# Fitting an antibody to a DUF5348 domain

The surface this antibody Fv covers combines a short helix, bearing histidines and a tryptophan, with neighbouring strands and loops rich in charged side chains. It belongs to a DUF5348 domain-containing protein from Verrucomicrobiae. Every structure and binding outcome here is computed, and none is measured.

Target sequence: MNRKRLKRRNFSFMWDELIHLDDGSLWRLADPEGSHHDVTWWQSGESVDLERHGAGLVLHNRERREDVPIVAAVEPKLELAA

Starting design: VH: DVQLQESGPSLVKPSQTLSLTCSVTGDSVSHLVWSWIRKFPGNRLEYMGYVNPSGKINYNPSLKSRISITRDTSKNQYYLDLNSVTTEDTATYYCANKKYKYWGQGTLVTVSA VL: DIVLTQSPATLSVTPGNSVSLSCRASQSINQQFHWYQQKSHESPRLLIKAAYLLVSGIPSRFSGSGSGTDFTLSINSVETEDFGMYFCQQSSHSLLTFGGGTKLEIK

Predicted structure:
């Protein structure tokens, strides 16, 4: 599989399938049923690589050797109060 | 399927080292996170520690001065050493992995003079 | 340390009735939270992962809900095989902790 490391960052936390890295970047799980549970065990400060795997993006946790498919987060529009 | 099996002595004297082995089949000990958990009399569970594939260790701070977790990839085993045991270390010891989907059967270790 | 407080400590139920088990965290842990069942003479069994995800092979009468600090395990129409201990566990903090357990017993 063709893999290319793009950036190295630290995991900060995940909230509602939205992953926050230490540089402020936001990433959404591409396969939440397959990867959500794994990320619920990641700890703040663990080293991750943002990688391209073919046409897709992956966060690679270097400490756990776990790959999590991701997409760039598009900030959801704030829903107006009814 | 992954299978885990604890082995080691069932009786250890106070002040000695408790040494346990977890034998793994169905997956590689070098490729996953491997953990030790224990259950005290009275049903309290305690996380003890784990080793990452990178070799990085995480230990429960209350055990940090006494605990060692190591692995042997050629035997596909990982180990728990707990030094200077007291009767308060009497518990059933479990190996576990894949975010605790897989558990060994547990081994009761009694610490008694 | 994140303390998980399970309530009630013991829950007596007649088979066929539904129950809810509570676990409260001392600080917010989002959905970094898991439920286990342990029957007599068995190893713990993962039931619910990430607060709400049912593990493959676990009966659909089990469900989990909650986030932040308040979490609930629900069992719809309890069966005789469901009696035993239930533990919650958090993975949000590097010191992983379990709740003290709820014993589910026949009424």
């Amino acid at each position: 599989m063709n893999r290319k490391r793009l950036k190295r960052r630290n995991f900060s936390f995940m909230w509602d399938e939205l992953i926050h890295l230490d540089d402020g970047s936001l990433w959404r799980l591409a396969d939440p049923e397959g990867s959500h549970h794994d990320v619920t065990w990641w700890q703040s400060g663990e080293s991750v690589d943002l990688e391209r795997h073919g046409a897709g993006l992956v966060l690679h946790n270097r400490e756990r050797r776990e790959d999590v498919p991701i997409v760039a987060a598009v900030e959801p529009k704030l829903e107006l109060a009814a | 399927d992954v299978q885990l099996q604890e082995s080691g002595p069932s009786l250890v004297k106070p002040s000695q080292t408790l040494s346990l082995t977890c034998s793994v089949t169905g997956d590689s000990v070098s490729h996953l996170v491997w953990s030790w958990i224990r259950k005290f009399p009275g049903n309290r569970l305690e996380y003890m520690g784990y080793v990452n594939p990178s070799g990085k260790i995480n230990y429960n701070p209350s055990l940090k001065s006494r605990i060692s977790i190591t692995r042997d990839t050629s035997k596909n085993q990982y180990y728990l050493d707990l030094n200077s045991v007291t009767t308060e270390d009497t518990a059933t010891y479990y190996c576990a992995n894949k975010k605790y989907k897989y558990w060994g059967q547990g081994t009761l270790v009694t610490v008694s003079a | 340390d994140i303390v998980l407080t399970q309530s009630p400590a013991t829950l007596s139920v007649t088979p066929g009735n539904s129950v809810s088990l509570s676990c409260r965290a001392s600080q917010s842990i989002n959905q970094q939270f898991h439920w286990y069942q342990q029957k007599s003479h068995e190893s713990p069994r993962l039931l619910i992962k990430a607060a709400y995800l049912l593990v493959s092979g676990i009966p659909s009468r089990f469900s989990g809900s909650g986030s932040g600090t308040d979490f609930t395990l629900s069992i719809n129409s309890v069966e005789t095989e469901d009696f035993g201990m239930y533990f919650c566990q958090q993975s949000s903090h590097s010191l992983l902790t379990f709740g003290g357990g709820t014993k589910l017993e026949i009424k």

H: and L: mark the antibody's heavy and light chains, each numbered sequentially, and target residues have no prefix. Each trial mutates the parent sequence, meaning the best design so far.

## The helix and its surroundings

Trial 1 puts asparagine in place of L:Gln32, which packs against Thr40 and hydrogen-bonds to its backbone, and phenylalanine in place of L:Ser92, which only grazes Gln43. Is the predicted binder stronger, weaker or unchanged?

Result: Stronger, and both mutations are carried forward. L:Asn32 keeps the Thr40 contacts, and L:Phe92 lies against Trp15. L:Ala50 also meets His37, and L:Ser94 packs against Gln43. The aromatic pairing plausibly helps, but neither mutation can be credited alone.

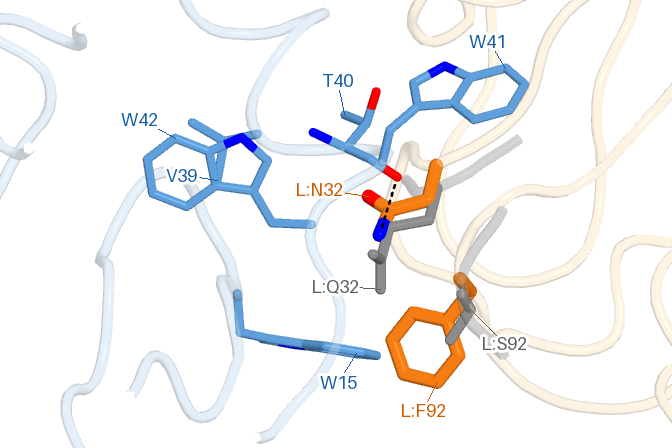
Asparagine in place of L:Gln32 and phenylalanine in place of L:Ser92 near Trp15 and Thr40, with old side chains gray, new ones orange and target residues blue. The close-ups each come from a single predicted structure, whose polar contacts are dashed; the description keeps to bonds found in a majority of the models.

Trial 2 puts histidine in place of L:Ala50, which rests against His37 from CDR-L2. With only this difference, would predicted binding stay the same?

Result: No, it would fall sharply. The complex cannot be modelled with confidence, perhaps because a ring cannot fit where a methyl group sits.

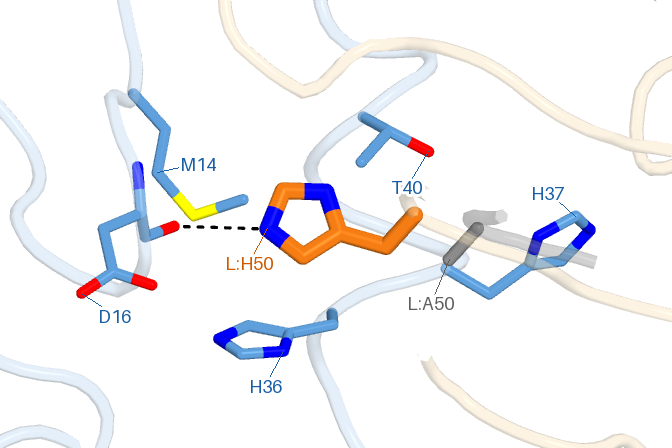
Histidine in place of L:Ala50, near His36, His37 and Thr40.

Trial 3 puts proline in place of H:Lys99. This CDR-H3 lysine packs against His37, Asp38 and Trp41 and forms salt bridges with Asp38 and Glu66. Does the mutation raise, lower or preserve predicted binding?

Result: It lowers it greatly, leaving no reliable docking arrangement. Proline offers the acids no charge and restricts the backbone, and either could be responsible.

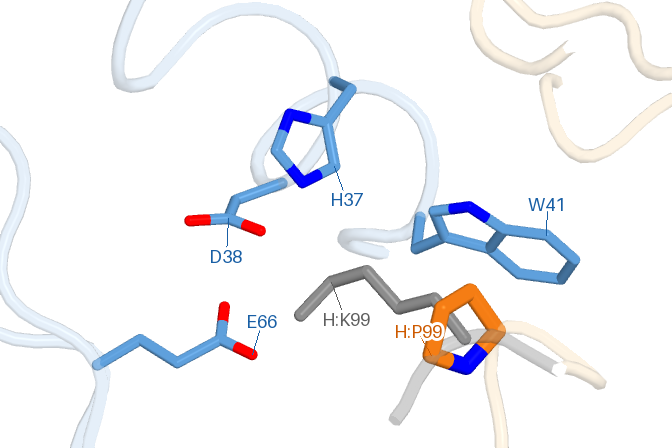
Proline in place of H:Lys99, with His37, Asp38, Trp41 and Glu66.

Trial 4 puts glutamate in place of L:Lys49, a framework residue lying against His37. Does predicted binding survive intact?

Result: No, it weakens. The His37 contact remains, so the likelier cause is the charge reversal near a helix carrying Asp38.

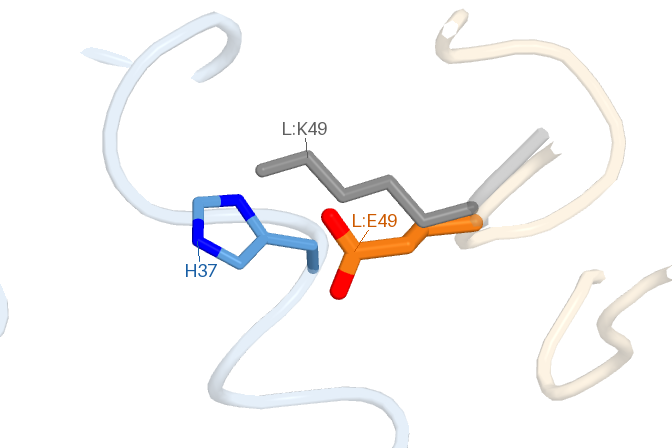
Glutamate in place of L:Lys49, beside His37.

## The charged patch around Arg64 and Glu66

Trial 5 puts tyrosine in place of H:Asn52, which touches Glu63 from CDR-H2. What is the call: keep, cut or indifferent?

Result: Keep, since predicted binding improves. H:Tyr52 packs against Glu46, Glu63 and Arg64 and hydrogen-bonds to Glu46. Its ring and hydroxyl apparently reach surface that asparagine cannot, and it joins the parent sequence.

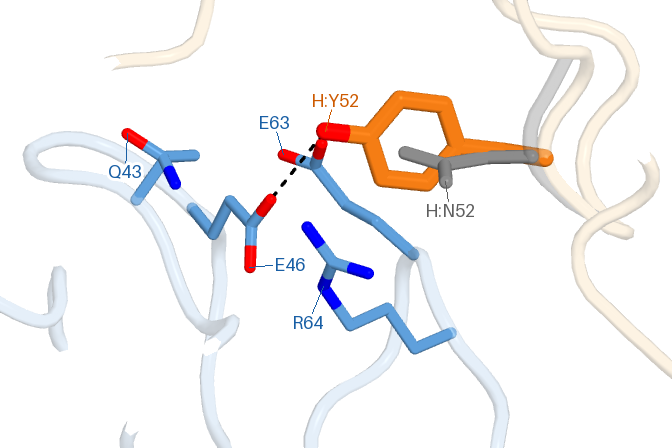
Tyrosine in place of H:Asn52, with Glu46, Glu63 and Arg64.

Trial 6 puts arginine in place of H:Lys99, the partner of Asp38 and Glu66. Is binding lost in the prediction?

Result: Yes, it declines. Both salt bridges persist, though in this model the packing against His37 and Trp41 disappears. Charge alone seems insufficient, and arginine's broader tip may suit the site less well.

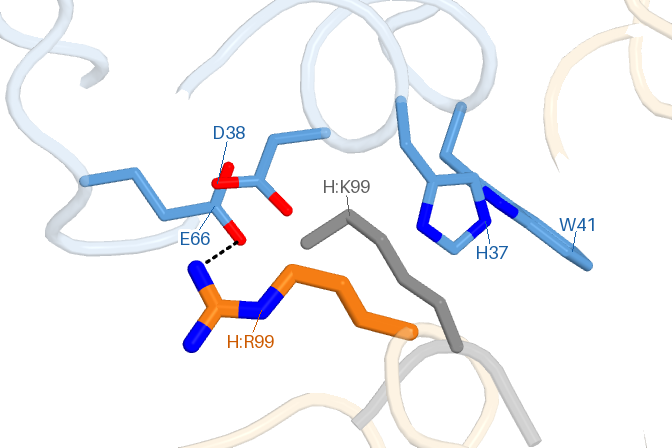
Arginine in place of H:Lys99, with His37, Asp38, Trp41 and Glu66.

Trial 7 again puts proline in place of H:Lys99, which still bridges the two acids, now with H:Tyr52 present. Is the predicted binder stronger, weaker or unchanged?

Result: Much weaker, again with no trustworthy complex. The added tyrosine apparently cannot compensate.

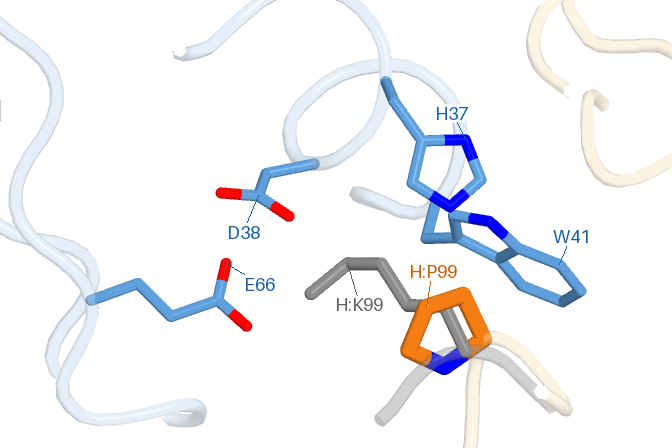
Proline in place of H:Lys99, near Asp38, Trp41 and Glu66.

Trial 8 puts serine in place of H:Val33, which packs against Arg64 from CDR-H1. With only this difference, would predicted binding stay the same?

Result: No, it would increase, and H:Ser33 is carried forward. The serine makes no lasting target contact, but H:Tyr50 now packs against Trp41 and hydrogen-bonds to Arg64. Removing the branched valine may let these side chains settle together, a gain that comes even though Arg64 now lies near the like-charged H:Lys99.

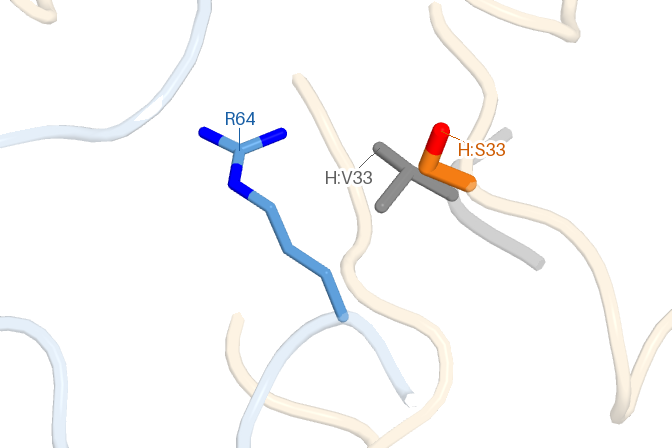
Serine in place of H:Val33, beside Arg64.

## The light-chain rim and CDR-H3

Trial 9 puts glutamate in place of L:Val55, a CDR-L2 residue with no consistent target contact. Does it raise, lower or preserve predicted binding?

Result: It roughly preserves it, so the parent sequence stands. The glutamate also stays clear of the target. L:Ala50 and L:Tyr52 pick up contacts with His36, without evident benefit.

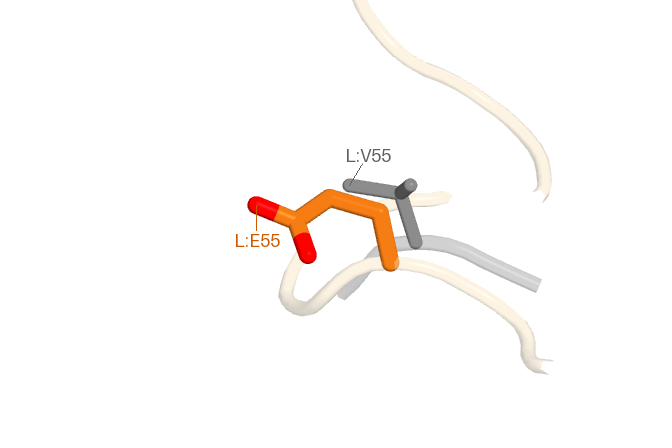
Glutamate in place of L:Val55, with no target residue close enough to draw.

Trial 10 combines arginine in place of the salt-bridging H:Lys99 with tyrosine in place of L:Ser94, which packs against Gln43 and hydrogen-bonds to it through the backbone. Does predicted binding survive intact?

Result: No, it weakens. L:Tyr94 keeps the Gln43 contacts, and this time the arginine retains both salt bridges and packing, so contacts do not explain the decline. Trial 6 makes arginine the suspect, while the tyrosine's own effect is unresolved.

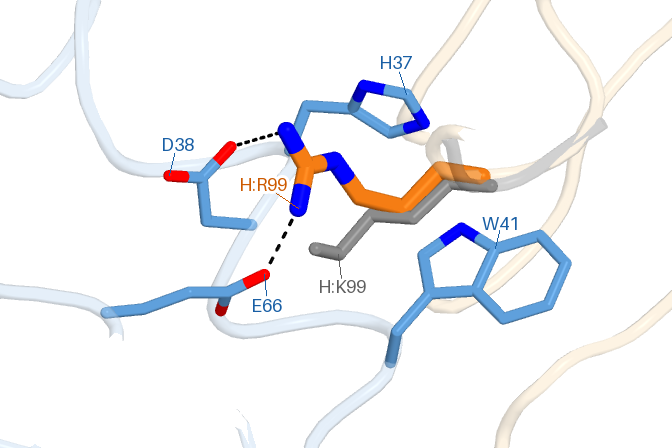
Arginine in place of H:Lys99, among His37, Asp38, Trp41 and Glu66.

Trial 11 puts glutamate in place of L:His93, which just brushes Gln43 from CDR-L3. Keep, cut or indifferent?

Result: Cut, since predicted binding worsens. Glutamate touches Gln43 just as lightly, so contacts give no explanation. An extra negative charge may be unwelcome near a surface with several acids.

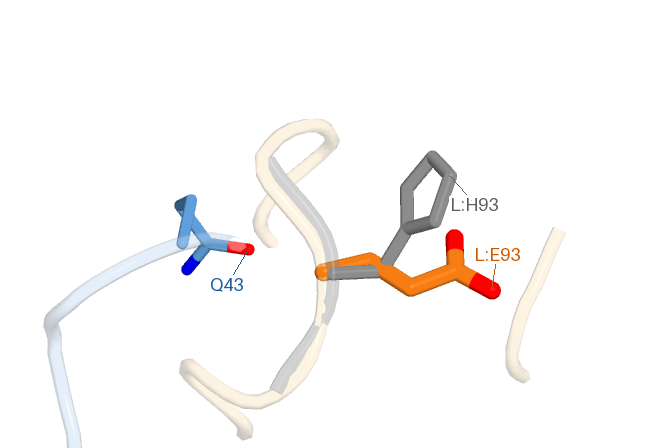
Glutamate in place of L:His93, near Gln43.

Trial 12 pairs arginine in place of H:Lys99, between its two acids, with phenylalanine in place of H:Tyr100, which packs against Trp41. Is binding lost in the prediction?

Result: Yes, it declines. The salt bridges and packing remain, including the ring against Trp41. The result matches the earlier arginine variants and need not reflect the missing hydroxyl.

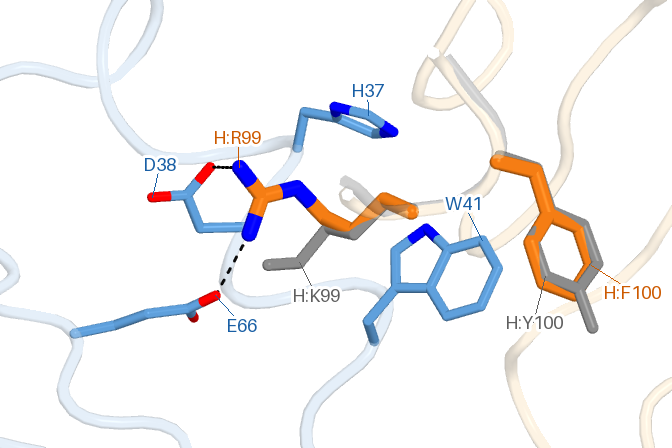
Arginine in place of H:Lys99 and phenylalanine in place of H:Tyr100, with Asp38, Trp41 and Glu66.

Trial 13 joins arginine in place of H:Lys99, again at Asp38 and Glu66, with glutamate in place of L:His93, at the fringe of Gln43. Is the predicted binder stronger, weaker or unchanged?

Result: Much weaker, although the contacts scarcely change. Each mutation is unfavorable alone, and their costs seem to accumulate.

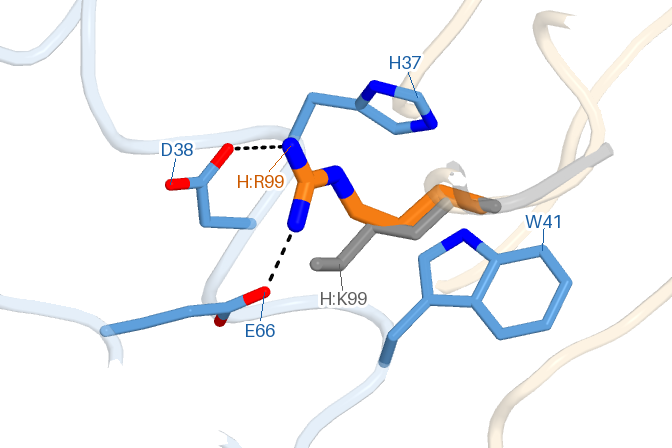
Arginine in place of H:Lys99, facing His37, Asp38, Trp41 and Glu66.

## From Glu63 and Arg65 across to Trp41

Trial 14 puts alanine in place of H:Pro53, which lies against Arg64 and Arg65. With only this difference, would predicted binding stay the same?

Result: Yes, roughly, and the parent sequence is retained. Alanine keeps the packing and, having the amide hydrogen that proline lacks, adds a backbone hydrogen bond with Glu63. H:Lys99 is also no longer close to Arg64. Greater loop flexibility may offset these apparent gains.

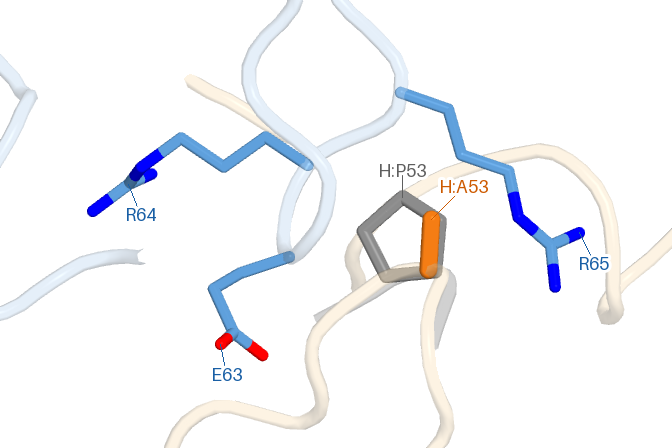
Alanine in place of H:Pro53, with Glu63, Arg64 and Arg65.

Trial 15 puts threonine in place of H:Ser30, whose backbone hydrogen-bonds to Arg65, and phenylalanine in place of H:Tyr100, beside Trp41. Does the pair raise, lower or preserve predicted binding?

Result: It more or less preserves it, and neither mutation is adopted. Both contacts remain, probably because one relies on the backbone and the other on the ring. This also points to arginine as the liability in trial 12.

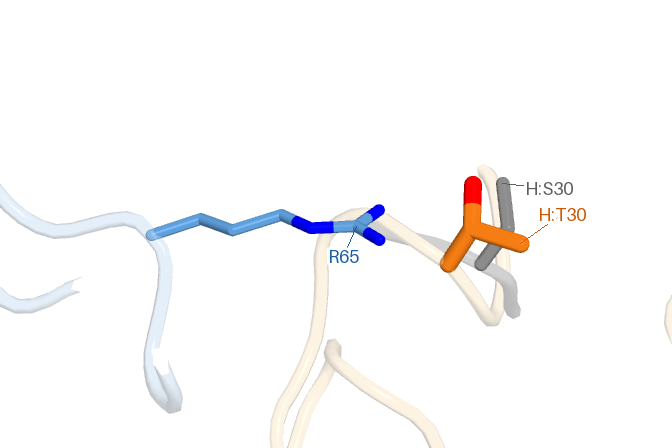
Threonine in place of H:Ser30, beside Arg65.

Trial 16 puts lysine in place of H:Tyr50 and histidine in place of H:Tyr52. The first tyrosine touches Trp41, the second covers Glu63 and bonds to Glu46, and both now hydrogen-bond to Arg64. Does predicted binding survive intact?

Result: No, it weakens severely. H:Lys50 brings a positive charge near Arg64, H:His52 keeps only packing against Arg64, and the bond from H:Ser30 to Arg65 disappears. Repulsion and lost contacts probably both contribute, in unknown shares.

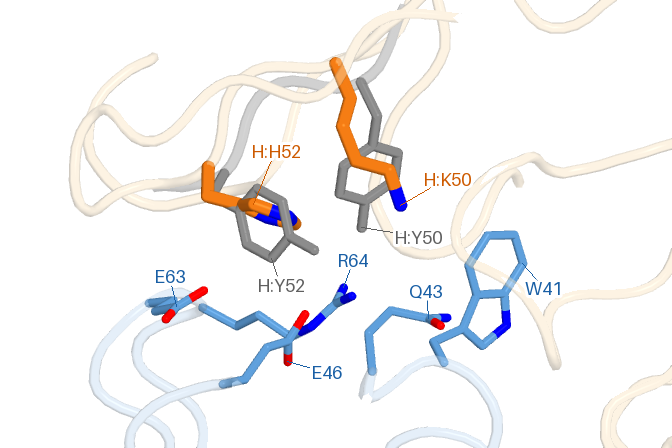
Lysine in place of H:Tyr50 and histidine in place of H:Tyr52, with Trp41, Glu46, Glu63 and Arg64.

Trial 17 puts tryptophan in place of H:Ser54, which packs against Glu63 and shares a backbone hydrogen bond with it, and valine in place of L:Gln89, which touches Trp41. Keep, cut or indifferent?

Result: Cut, since predicted binding is far worse and no dependable complex emerges. Tryptophan may crowd the Glu63 loop, or valine may alter the seat for Trp41, but the two cannot be separated.

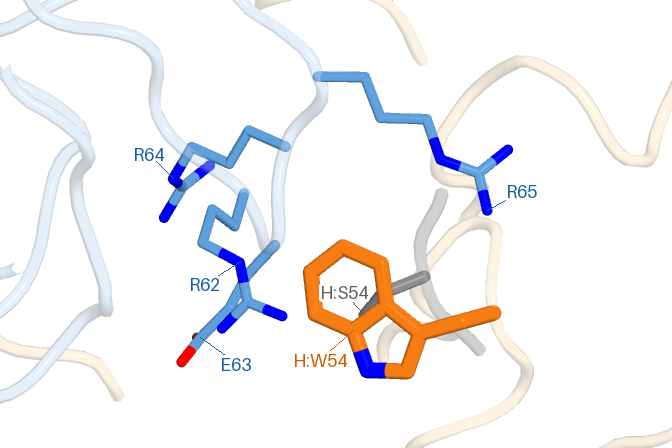
Tryptophan in place of H:Ser54, overlaid on the parent sequence's pose near Arg62, Glu63, Arg64 and Arg65.

## What this surface asks of a binder

The best design comes from trial 8 and carries L:Asn32, L:Phe92, H:Tyr52 and H:Ser33. Its interface is modelled confidently, and its predicted binding is far better than that of the starting design.

Final design: VH: DVQLQESGPSLVKPSQTLSLTCSVTGDSVSHLSWSWIRKFPGNRLEYMGYVYPSGKINYNPSLKSRISITRDTSKNQYYLDLNSVTTEDTATYYCANKKYKYWGQGTLVTVSA VL: DIVLTQSPATLSVTPGNSVSLSCRASQSINQNFHWYQQKSHESPRLLIKAAYLLVSGIPSRFSGSGSGTDFTLSINSVETEDFGMYFCQQSFHSLLTFGGGTKLEIK

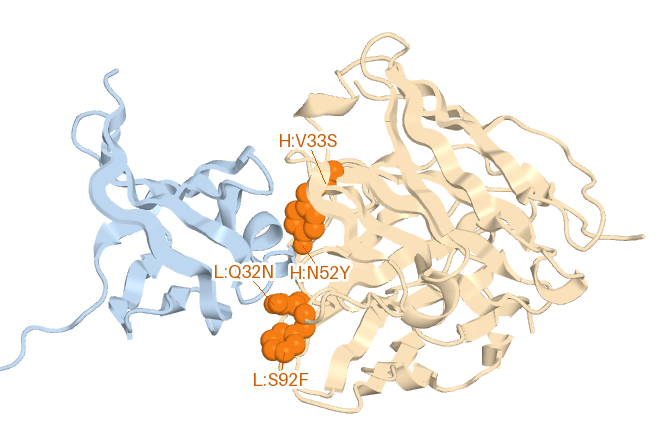
The whole final complex, with the target pale blue, the binder pale orange and side chains that differ from the start as orange spheres.

The predictions favor enclosing Trp41 with H:Tyr50, H:Tyr100, L:His34, L:Gln89, L:Ser91 and L:Leu96, with an aromatic ring apparently sufficient at H:Tyr100. Polar groups on L:Asn32, L:Ser91 and L:Ser94 secure Thr40 and Gln43. Trp15 is covered by L:Ser28 and L:Asn30 in the final model, where the earlier L:Phe92 contact is no longer evident.

On the charged side, the predictions favor lysine specifically at H:Lys99, bridging Asp38 and Glu66. They also favor H:Tyr50 and H:Tyr52 for packing and hydrogen bonding around Arg64 and Glu46, with a small H:Ser33 that seems to leave them room. H:Ser54 and H:Lys56 hold Glu63.

They disfavor proline or arginine in place of H:Lys99, a bulky histidine in place of L:Ala50, and glutamate in place of L:Lys49 or L:His93. Replacing the two CDR-H2 tyrosines together is also predicted to be costly, as is combining tryptophan in place of H:Ser54 with valine in place of L:Gln89.